# Reading a nanobody interface on a Calx-beta domain, one replacement at a time

The target is a Calx-beta domain-containing protein from the cyanobacterium Nostoc sp. 'Peltigera malacea cyanobiont' DB3992; the stretch used here may be one domain of it. Calx-beta domains are compact folds built mainly from beta strands.

Target sequence: MTDSLGVATITNDDAPPTISIADVLVKEGTTGMTTNANFVVTLSNEFYQRVIVNYSTSDGTAKESDSDYNFGLGTIIFDYGETSKVISIGVRGDNKVEPNETFFVNIYGAANATFNNNQGVGTIKNDD

The binder is a nanobody of 112 residues, numbered sequentially along the chain rather than by an antibody scheme.

Starting binder sequence: EVQLVESGGGLVQAGGSLRLSCVASGITSSKRVIAWYRQPPGNERDWVATIAYDRTLYADSVKGRFTVSRDNAKNTLYLQMNSLEPEDTATYYCWDIKNPIWGQGTLVTVSS

Predicted starting complex, target first:
Amino acid sequence: MTDSLGVATITNDDAPPTISIADVLVKEGTTGMTTNANFVVTLSNEFYQRVIVNYSTSDGTAKESDSDYNFGLGTIIFDYGETSKVISIGVRGDNKVEPNETFFVNIYGAANATFNNNQGVGTIKNDD
Amino acid sequence: EVQLVESGGGLVQAGGSLRLSCVASGITSSKRVIAWYRQPPGNERDWVATIAYDRTLYADSVKGRFTVSRDNAKNTLYLQMNSLEPEDTATYYCWDIKNPIWGQGTLVTVSS
Repeated sequence: MTDSLGVATITNDDAPPTISIADVLVKEGTTGMTTNANFVVTLSNEFYQRVIVNYSTSDGTAKESDSDYNFGLGTIIFDYGETSKVISIGVRGDNKVEPNETFFVNIYGAANATFNNNQGVGTIKNDD
Repeated sequence: EVQLVESGGGLVQAGGSLRLSCVASGITSSKRVIAWYRQPPGNERDWVATIAYDRTLYADSVKGRFTVSRDNAKNTLYLQMNSLEPEDTATYYCWDIKNPIWGQGTLVTVSS
């Protein structure tokens, strides 16, 4: 009985993906109107298990207590085949002449993934 | 220097309850997003719950059994764990997402 030679090339596509969150520039709307800052969250590759990540906003020079943006807290789930999701954060206009302001979306608590970066910067541009 | 110190762990029988404490110093915990994590023996840390201002989030595995709360006067967070199962056995940590430094944690052992 002759043996057979098997050569296994391990092309491992089973590594957990990395998660990235993009920065966003949004124009401030008219006073009292909300526009959305849409933060795109992407995976480096799809994965056979669900990828779950949490997010929360935090102040920069824009303040939630000043109603410059809406506080966000939640969870994103990537099912099989999905590699892109959007976090929408409401931004309120006040029509004041101000410098551009910033806030952040932080991602944390990932299941089945690691982070490439963990903070997206939202810049609120004055609509003058 | 930000410091979060976990306590209240111990041995408990399945079906029992336990309350963990997380005492904060160097920050005002009511103005932070604090997460609870757990690390089962021989495994990686898993997210359990988050408290941010007056909002909370829970992992599916603990939803309905665990509750996070806050005592602002004591700068302390609590994790109330009910209906404990052997799978809840882990070292539990509280963690400030803006200052991600791990403490010593507190061990919870749930016996069957």

Everything here, structures and outcomes alike, is computed; nothing has been measured in an assay.

In the starting model, the site on the target is a mostly uncharged surface. Phe71, Leu73 and Gly74 face the binder's CDR2, which contributes Thr50, Ala52, Tyr53, Arg55 and Leu57. The target's Asn106 and Tyr108 meet Ile97 of CDR3, while its Ser56 meets Val33 of CDR1. Framework residues Tyr37 and Trp47 cover the target's Gly109 and its neighbours.

Each candidate below is compared with the reference, meaning the best design so far. The starting binder is the first reference.

## 1. A52V + R55S

Problem: What happens to predicted binding when both CDR2 replacements are made?

Solution: It likely stays put, and the reference is unchanged. Ala52 rests on the target's Phe71; Val52 reaches Leu73 as well. Arg55 touches Phe71 and Leu73 and hydrogen-bonds to the Leu73 backbone, whereas Ser55 keeps only Phe71. The extra nonpolar contact at 52 may offset the loss at 55, though the pair cannot show this separately.

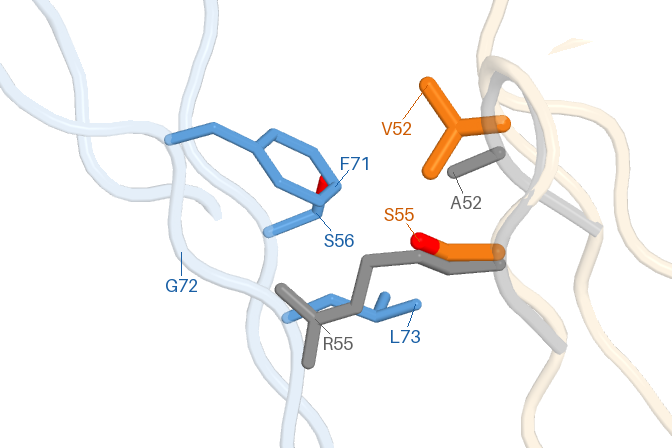
Close-up of A52V and R55S, with the old side chains gray, the new ones orange and the target's Ser56, Phe71, Gly72 and Leu73 blue. The close-ups each come from a single predicted structure, whose polar contacts are dashed; only those that persist from model to model count as bonds in the text.

## 2. A52K + L57F + I97N

Problem: Is this candidate, with two replacements in CDR2 and one in CDR3, a better binder than the reference?

Solution: No, it is predicted to be much poorer, and the reference stays. Ala52 sits on the target's Phe71, Leu57 on Leu73 and Gly74, and Ile97 on Asn106 and Tyr108. The model finds no dependable placement for the candidate, so its new contacts cannot be read. Polar Asn97 probably suits the Tyr108 area less well than Ile97, but the three effects are not separated.

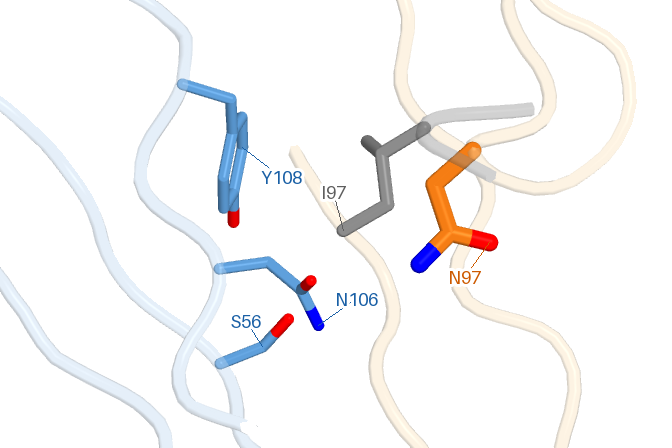
Close-up of I97N, the variant laid onto the earlier design's pose, with the target's Ser56, Asn106 and Tyr108.

## 3. A52T

Problem: Does A52T turn the reference into a better or a worse binder?

Solution: A far worse one, by prediction, so the reference stands. Ala52 in CDR2 lies against the target's Phe71, and with Thr52 the modelled complex loses any trustworthy pose. Threonine brings a polar hydroxyl to an aromatic neighbour, which may be unfavorable. That is a small change for so large a drop, and the contacts do not fully explain it.

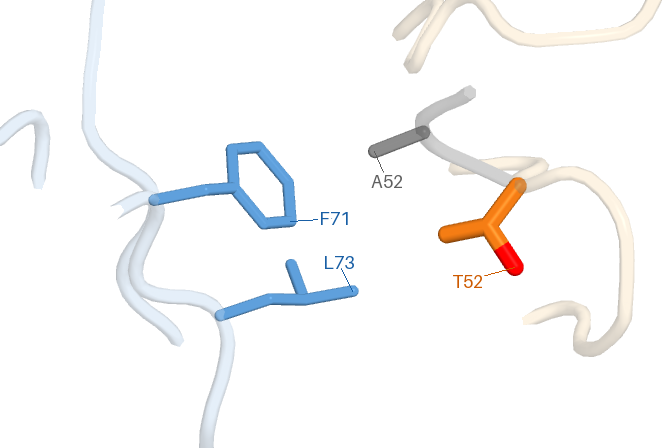
Close-up of A52T, with the target's Phe71 and Leu73.

## 4. T50E + R55L

Problem: Is T50E + R55L, both in CDR2, harmful or helpful to the complex with the target?

Solution: Harmful, according to the prediction; the reference is kept. Thr50 packs against the target's Tyr108 and hydrogen-bonds to it, while Arg55 holds Phe71 and Leu73. In the candidate, the binder sits differently: Glu50 hydrogen-bonds to the target's Asn54 and Leu55 rests on Ile52. Losing both original anchors may favor the shift, but neither replacement can be blamed alone.

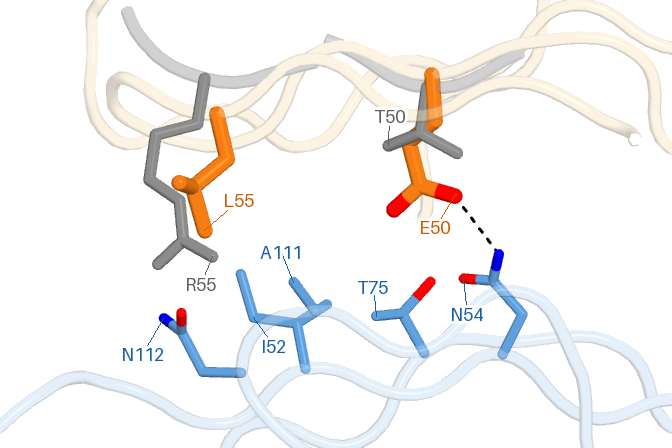
Close-up of R55L and T50E, the old binder laid onto the new pose, with the target's Ile52, Asn54, Thr75, Ala111 and Asn112.

## 5. Y53L + I97N

Problem: Would Y53L in CDR2 with I97N in CDR3 help or hurt the interaction with the target?

Solution: It is expected to hurt, and the reference remains. Leu53 still covers the target's Phe71, as Tyr53 does. Ile97 gives up its packing on Asn106 and Tyr108, and Asn97 hydrogen-bonds to Ser56 instead. Binder Trp95 gains Tyr108, but Lys98 loses Ser58. The new polar contact may not repay the lost nonpolar one, although Y53L could also contribute.

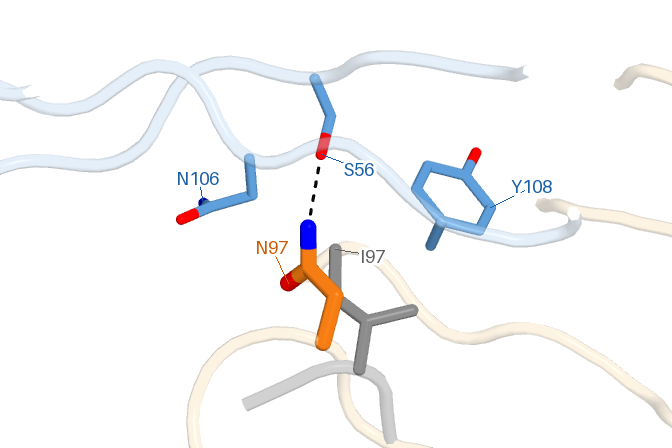
Close-up of I97N, with the target's Ser56, Asn106 and Tyr108.

## 6. Y53E + R55A + T56P

Problem: What happens to predicted binding with these three neighbouring CDR2 replacements?

Solution: It likely goes down, by a large margin, leaving the reference in place. Tyr53 covers the target's Phe71; Arg55 packs on Phe71 and Leu73 and bonds to the Leu73 backbone; Thr56 has no lasting target contact. No reliable pose emerges for the candidate. Glu53 puts a negative charge where an aromatic ring met Phe71, a plausible but unisolated cause.

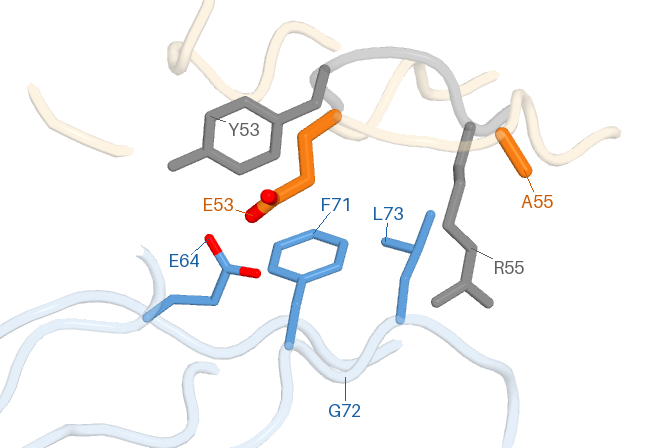
Close-up of R55A and Y53E, the variant laid onto the earlier design's pose, with the target's Glu64, Phe71, Gly72 and Leu73.

## 7. A35M + T50S + R55K

Problem: Is the candidate with A35M in CDR1 and T50S + R55K in CDR2 a better binder than the reference?

Solution: No, the prediction makes it far poorer, and the reference holds. Ala35 only grazes the target's Tyr108, Thr50 packs on and hydrogen-bonds to that same residue, and Arg55 grips Phe71 and Leu73. The candidate's placement is too uncertain to interpret. Bulky Met35 may crowd its surroundings, but the set does not reveal which replacement matters.

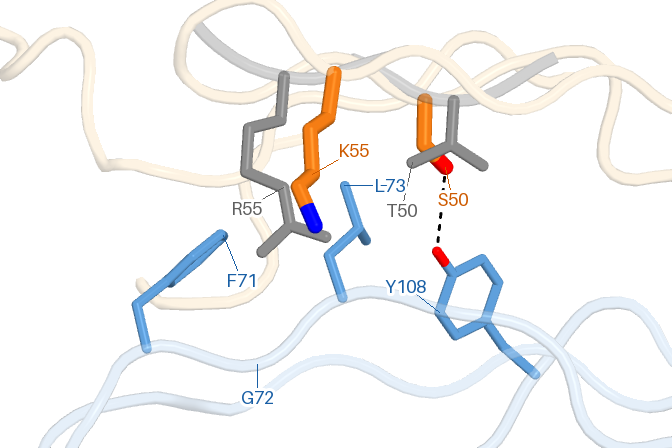
Close-up of R55K and T50S, with the target's Phe71, Gly72, Leu73 and Tyr108.

## 8. R55T

Problem: Does R55T, in CDR2, make a better or a worse binder?

Solution: Neither; the candidate is predicted to be comparable, so the reference does not change. Arg55 packs on the target's Phe71 and Leu73 and hydrogen-bonds to the Leu73 backbone. The shorter, uncharged Thr55 keeps only the Leu73 packing. This suggests that the arginine's additional contacts count for little in the model.

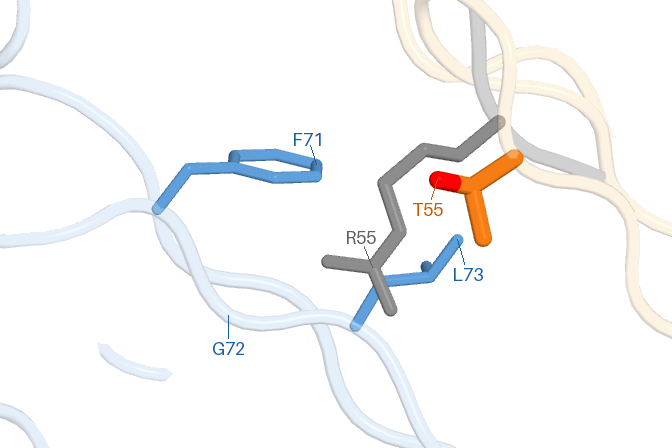
Close-up of R55T, with the target's Phe71, Gly72 and Leu73.

## 9. I97S

Problem: Is I97S, in CDR3, harmful or helpful to the complex with the target?

Solution: Harmful, by prediction, and the reference stays. Ile97 packs on the target's Asn106 and Tyr108; Ser97 makes no lasting contact. Trp95 picks up Tyr108, but Arg55 loses its hold on Leu73 and Lys98 its contact with Ser58. A small polar side chain probably offers too little nonpolar surface here, and with no other replacement present, the loss belongs to position 97.

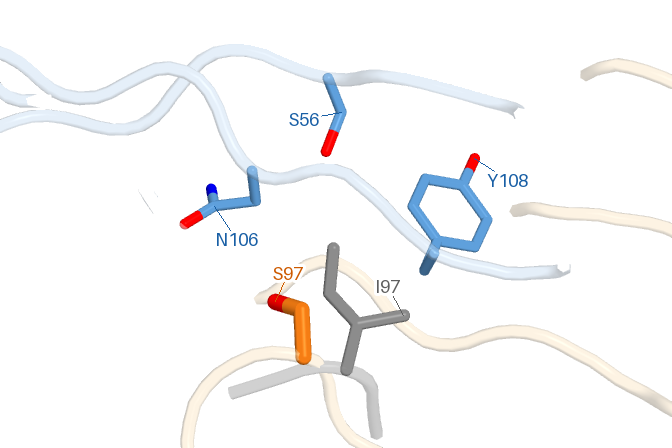
Close-up of I97S, with the target's Ser56, Asn106 and Tyr108.

## 10. R55V + L57I

Problem: Would R55V + L57I, both in CDR2, help or hurt the interaction with the target?

Solution: Hurt, the model suggests, so the reference is retained. Arg55 starts on the target's Phe71 and Leu73, and Leu57 on Leu73 and Gly74. The candidate adopts another pose, with Val55 on Ile52 and Ile57 on Gly109, Ala110 and Ala111. Both new side chains remain nonpolar and find partners, so the contacts alone do not explain the decline.

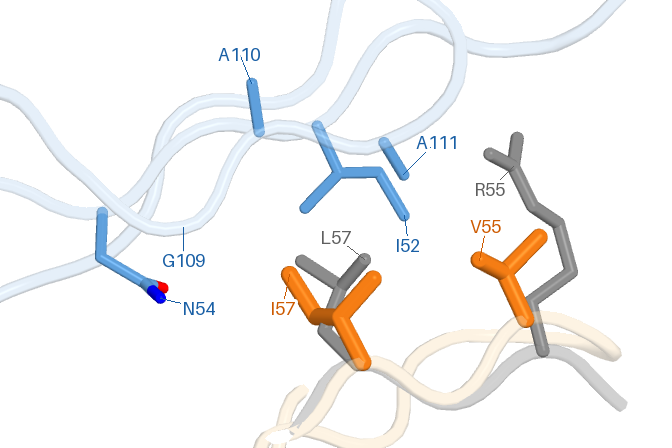
Close-up of L57I and R55V, the old binder laid onto the new pose, with the target's Ile52, Asn54, Gly109, Ala110 and Ala111.

## 11. S30E

Problem: What happens to predicted binding when Ser30 in CDR1 becomes glutamate?

Solution: It likely goes up, and this candidate becomes the new reference. Neither Ser30 nor Glu30 makes a lasting contact with the target. The replacement adds a negative charge, but no partner for it is seen, so the contacts leave the gain unexplained.

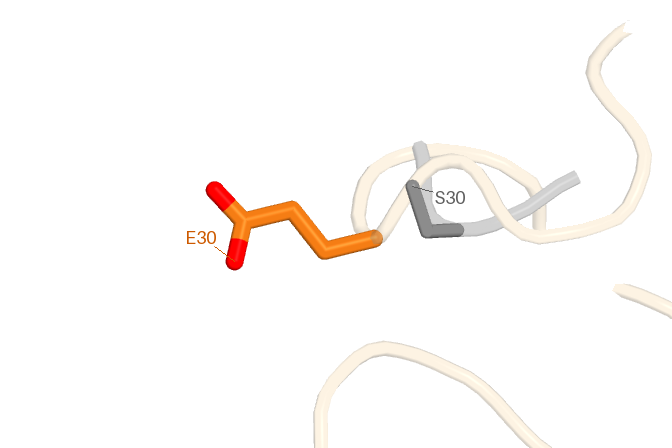
Close-up of S30E, the old binder laid onto the new pose, with no target residue close enough to be drawn.

## 12. Y53W + R55W

Problem: Is the candidate with two CDR2 tryptophans a better binder than the reference?

Solution: No, it is predicted to be far poorer; the S30E design remains the reference. There, Tyr53 packs on the target's Phe71 and also hydrogen-bonds to Glu64, while Arg55 packs on Leu73. With both tryptophans, no pose can be trusted. Two bulky rings side by side may be hard to fit, though either could be the main problem.

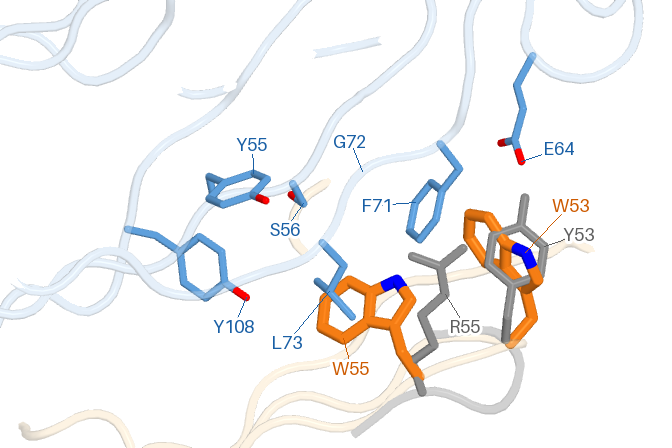
Close-up of R55W and Y53W, the variant laid onto the earlier design's pose, with the target's Tyr55, Ser56, Glu64, Phe71, Gly72, Leu73 and Tyr108.

## 13. T28N + Y53G + I97V

Problem: Does this mix of CDR1, CDR2 and CDR3 replacements give a better or a worse binder?

Solution: A worse one, by prediction, and the reference is not replaced. Position 28 has no lasting target contact before or after. Gly53 loses Tyr53's packing on the target's Phe71 and its hydrogen bond to Glu64. Val97 keeps Tyr108 and adds Asn106. The missing side chain at 53 is a reasonable suspect, but it is not tested alone.

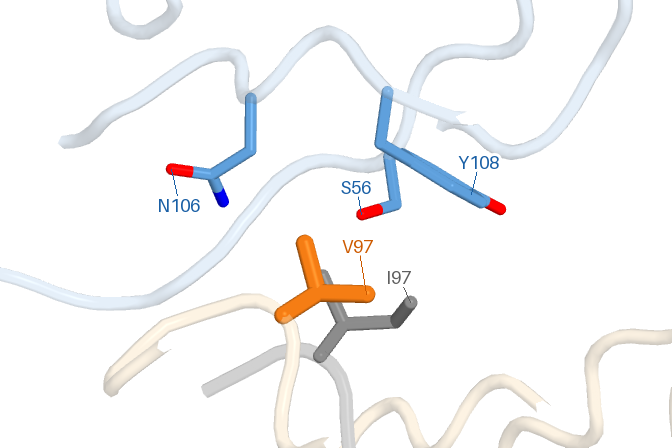
Close-up of I97V, with the target's Ser56, Asn106 and Tyr108.

## 14. I97V + P100K

Problem: Is I97V + P100K, both in CDR3, harmful or helpful to the complex with the target?

Solution: Helpful, according to the prediction; the candidate becomes the reference. Val97 keeps Ile97's packing on the target's Tyr108. Pro100 has no lasting contact, and Lys100 comes only lightly near Asn106 and Asn118. Trp95 also gains Tyr108. That added aromatic contact may contribute, but the pair does not show which replacement brings the benefit.

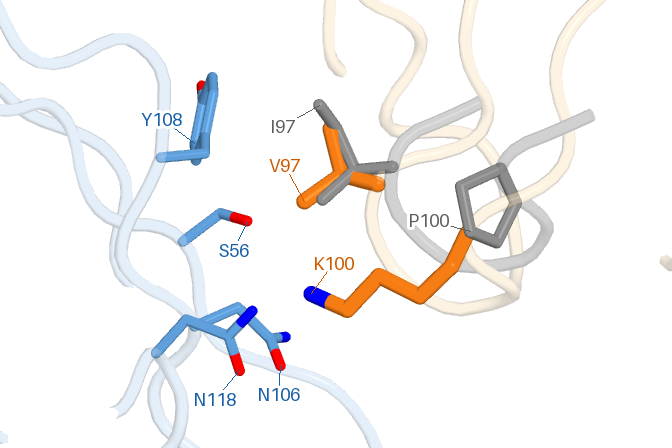
Close-up of I97V and P100K, with the target's Ser56, Asn106, Tyr108 and Asn118.

## 15. T50Q + R55K

Problem: Would T50Q + R55K, both in CDR2, help or hurt the interaction with the target?

Solution: Hurt, and badly, in the model's estimate; the reference stays. Thr50 packs on and hydrogen-bonds to the target's Tyr108, while Arg55 packs on Leu73 and bonds to its backbone. The candidate yields no pose firm enough to read. Gln50 is longer than threonine and may not fit as well against Tyr108, but R55K could share the blame.

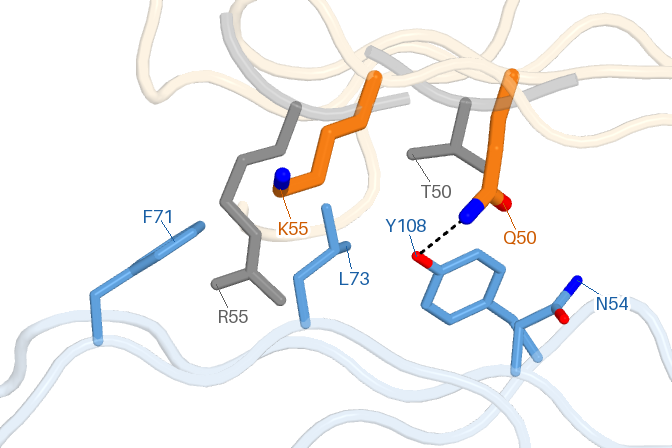
Close-up of T50Q and R55K, with the target's Asn54, Phe71, Leu73 and Tyr108.

## 16. V33P + A52K + Y53G

Problem: What happens to predicted binding with V33P in CDR1 and A52K + Y53G in CDR2?

Solution: It likely goes up, and the candidate becomes the reference. Val33 packs on the target's Ser56 and Phe71; Pro33 packs on Ser56 and Ser58. Ala52 touches only Phe71, whereas Lys52 packs on Phe71 and Leu73, hydrogen-bonds to the Thr57 backbone and forms a salt bridge with Glu64. Gly53 gives up Tyr53's contacts with Phe71 and Glu64. Elsewhere, Lys98 gains Phe104 and Gln119, Lys100 gains Asn118, and Arg55 loses Leu73. Lys52's opposite charge to Glu64 may compensate for the missing tyrosine, though the three effects remain combined.

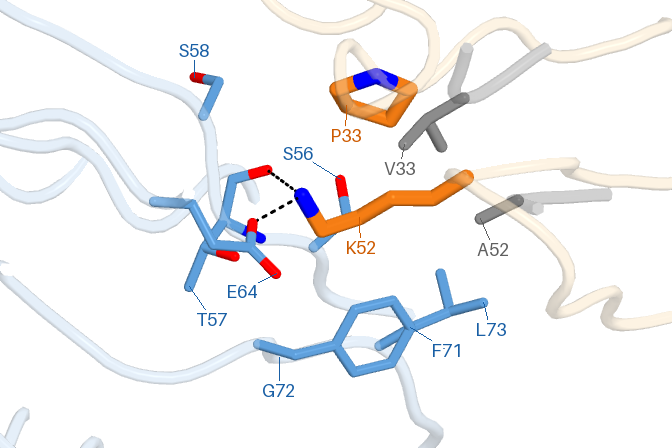
Close-up of A52K and V33P, with the target's Ser56, Thr57, Ser58, Glu64, Phe71, Gly72 and Leu73.

## 17. K52W

Problem: Is the K52W candidate, changed in CDR2, a better binder than the reference?

Solution: No, it is predicted to be far poorer, and the reference stays. Lys52 pairs with the target's Glu64, bonds to the Thr57 backbone and packs on Phe71 and Leu73. With Trp52, no convincing pose remains. Tryptophan has no positive charge to offer Glu64, which probably accounts for part of the loss.

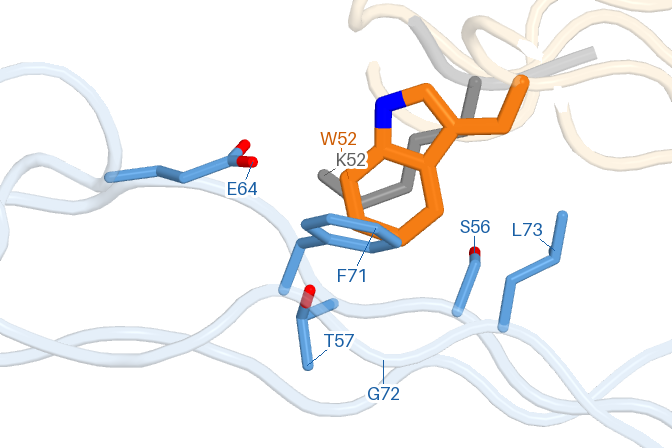
Close-up of K52W, with the target's Ser56, Thr57, Glu64, Phe71, Gly72 and Leu73.

## The overall best design

The best design is the reference from candidate 16. It carries S30E, V33P, A52K, Y53G, I97V and P100K, and is predicted to bind far better than the starting binder.

Final binder sequence: EVQLVESGGGLVQAGGSLRLSCVASGITSEKRPIAWYRQPPGNERDWVATIKGDRTLYADSVKGRFTVSRDNAKNTLYLQMNSLEPEDTATYYCWDVKNKIWGQGTLVTVSS

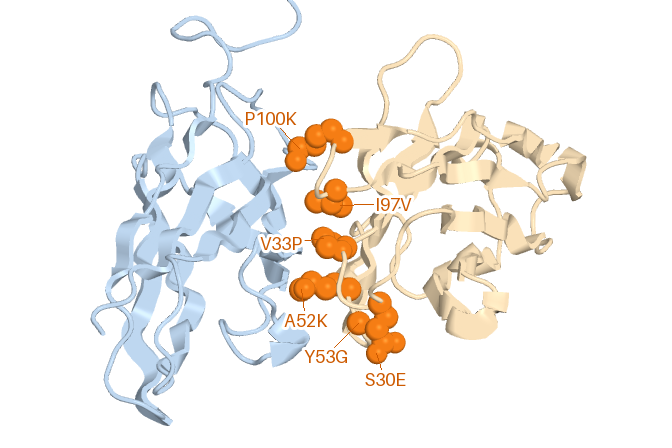
The whole final complex, target pale blue and binder pale orange, with the side chains that differ from the start as orange spheres.

## What this target wants from a binder

The predictions favor a nonpolar side chain at binder position 97, set against the target's Tyr108. Isoleucine and valine both serve, while serine alone weakens the prediction and asparagine appears only in losing combinations.

Position 52 is sensitive. In the final setting, lysine suits it by reaching Glu64, the Thr57 backbone, Phe71 and Leu73, and tryptophan there is strongly disfavored. Lysine also appears in an early losing set, so its value may depend on its surroundings. Threonine fares badly in the starting binder.

Threonine at 50, against Tyr108, and leucine at 57, against Leu73 and Gly74, are worth keeping: every set that replaces them loses, although none tests them alone. Position 55 is more forgiving, since threonine alone matches arginine. Glycine at 53 appears in both a losing and a winning set, so it seems acceptable mainly when Lys52 takes over the contact with Glu64.

Glu30 helps in the model without a visible contact, a reminder that contacts do not explain everything. Lys100, near Asn106 and Asn118, and Pro33, on Ser56 and Ser58, come from winning combinations, so their individual worth remains open. Above all, the predictions advise against polar replacements at 97 and against giving up the charge at 52 once it is paired with Glu64.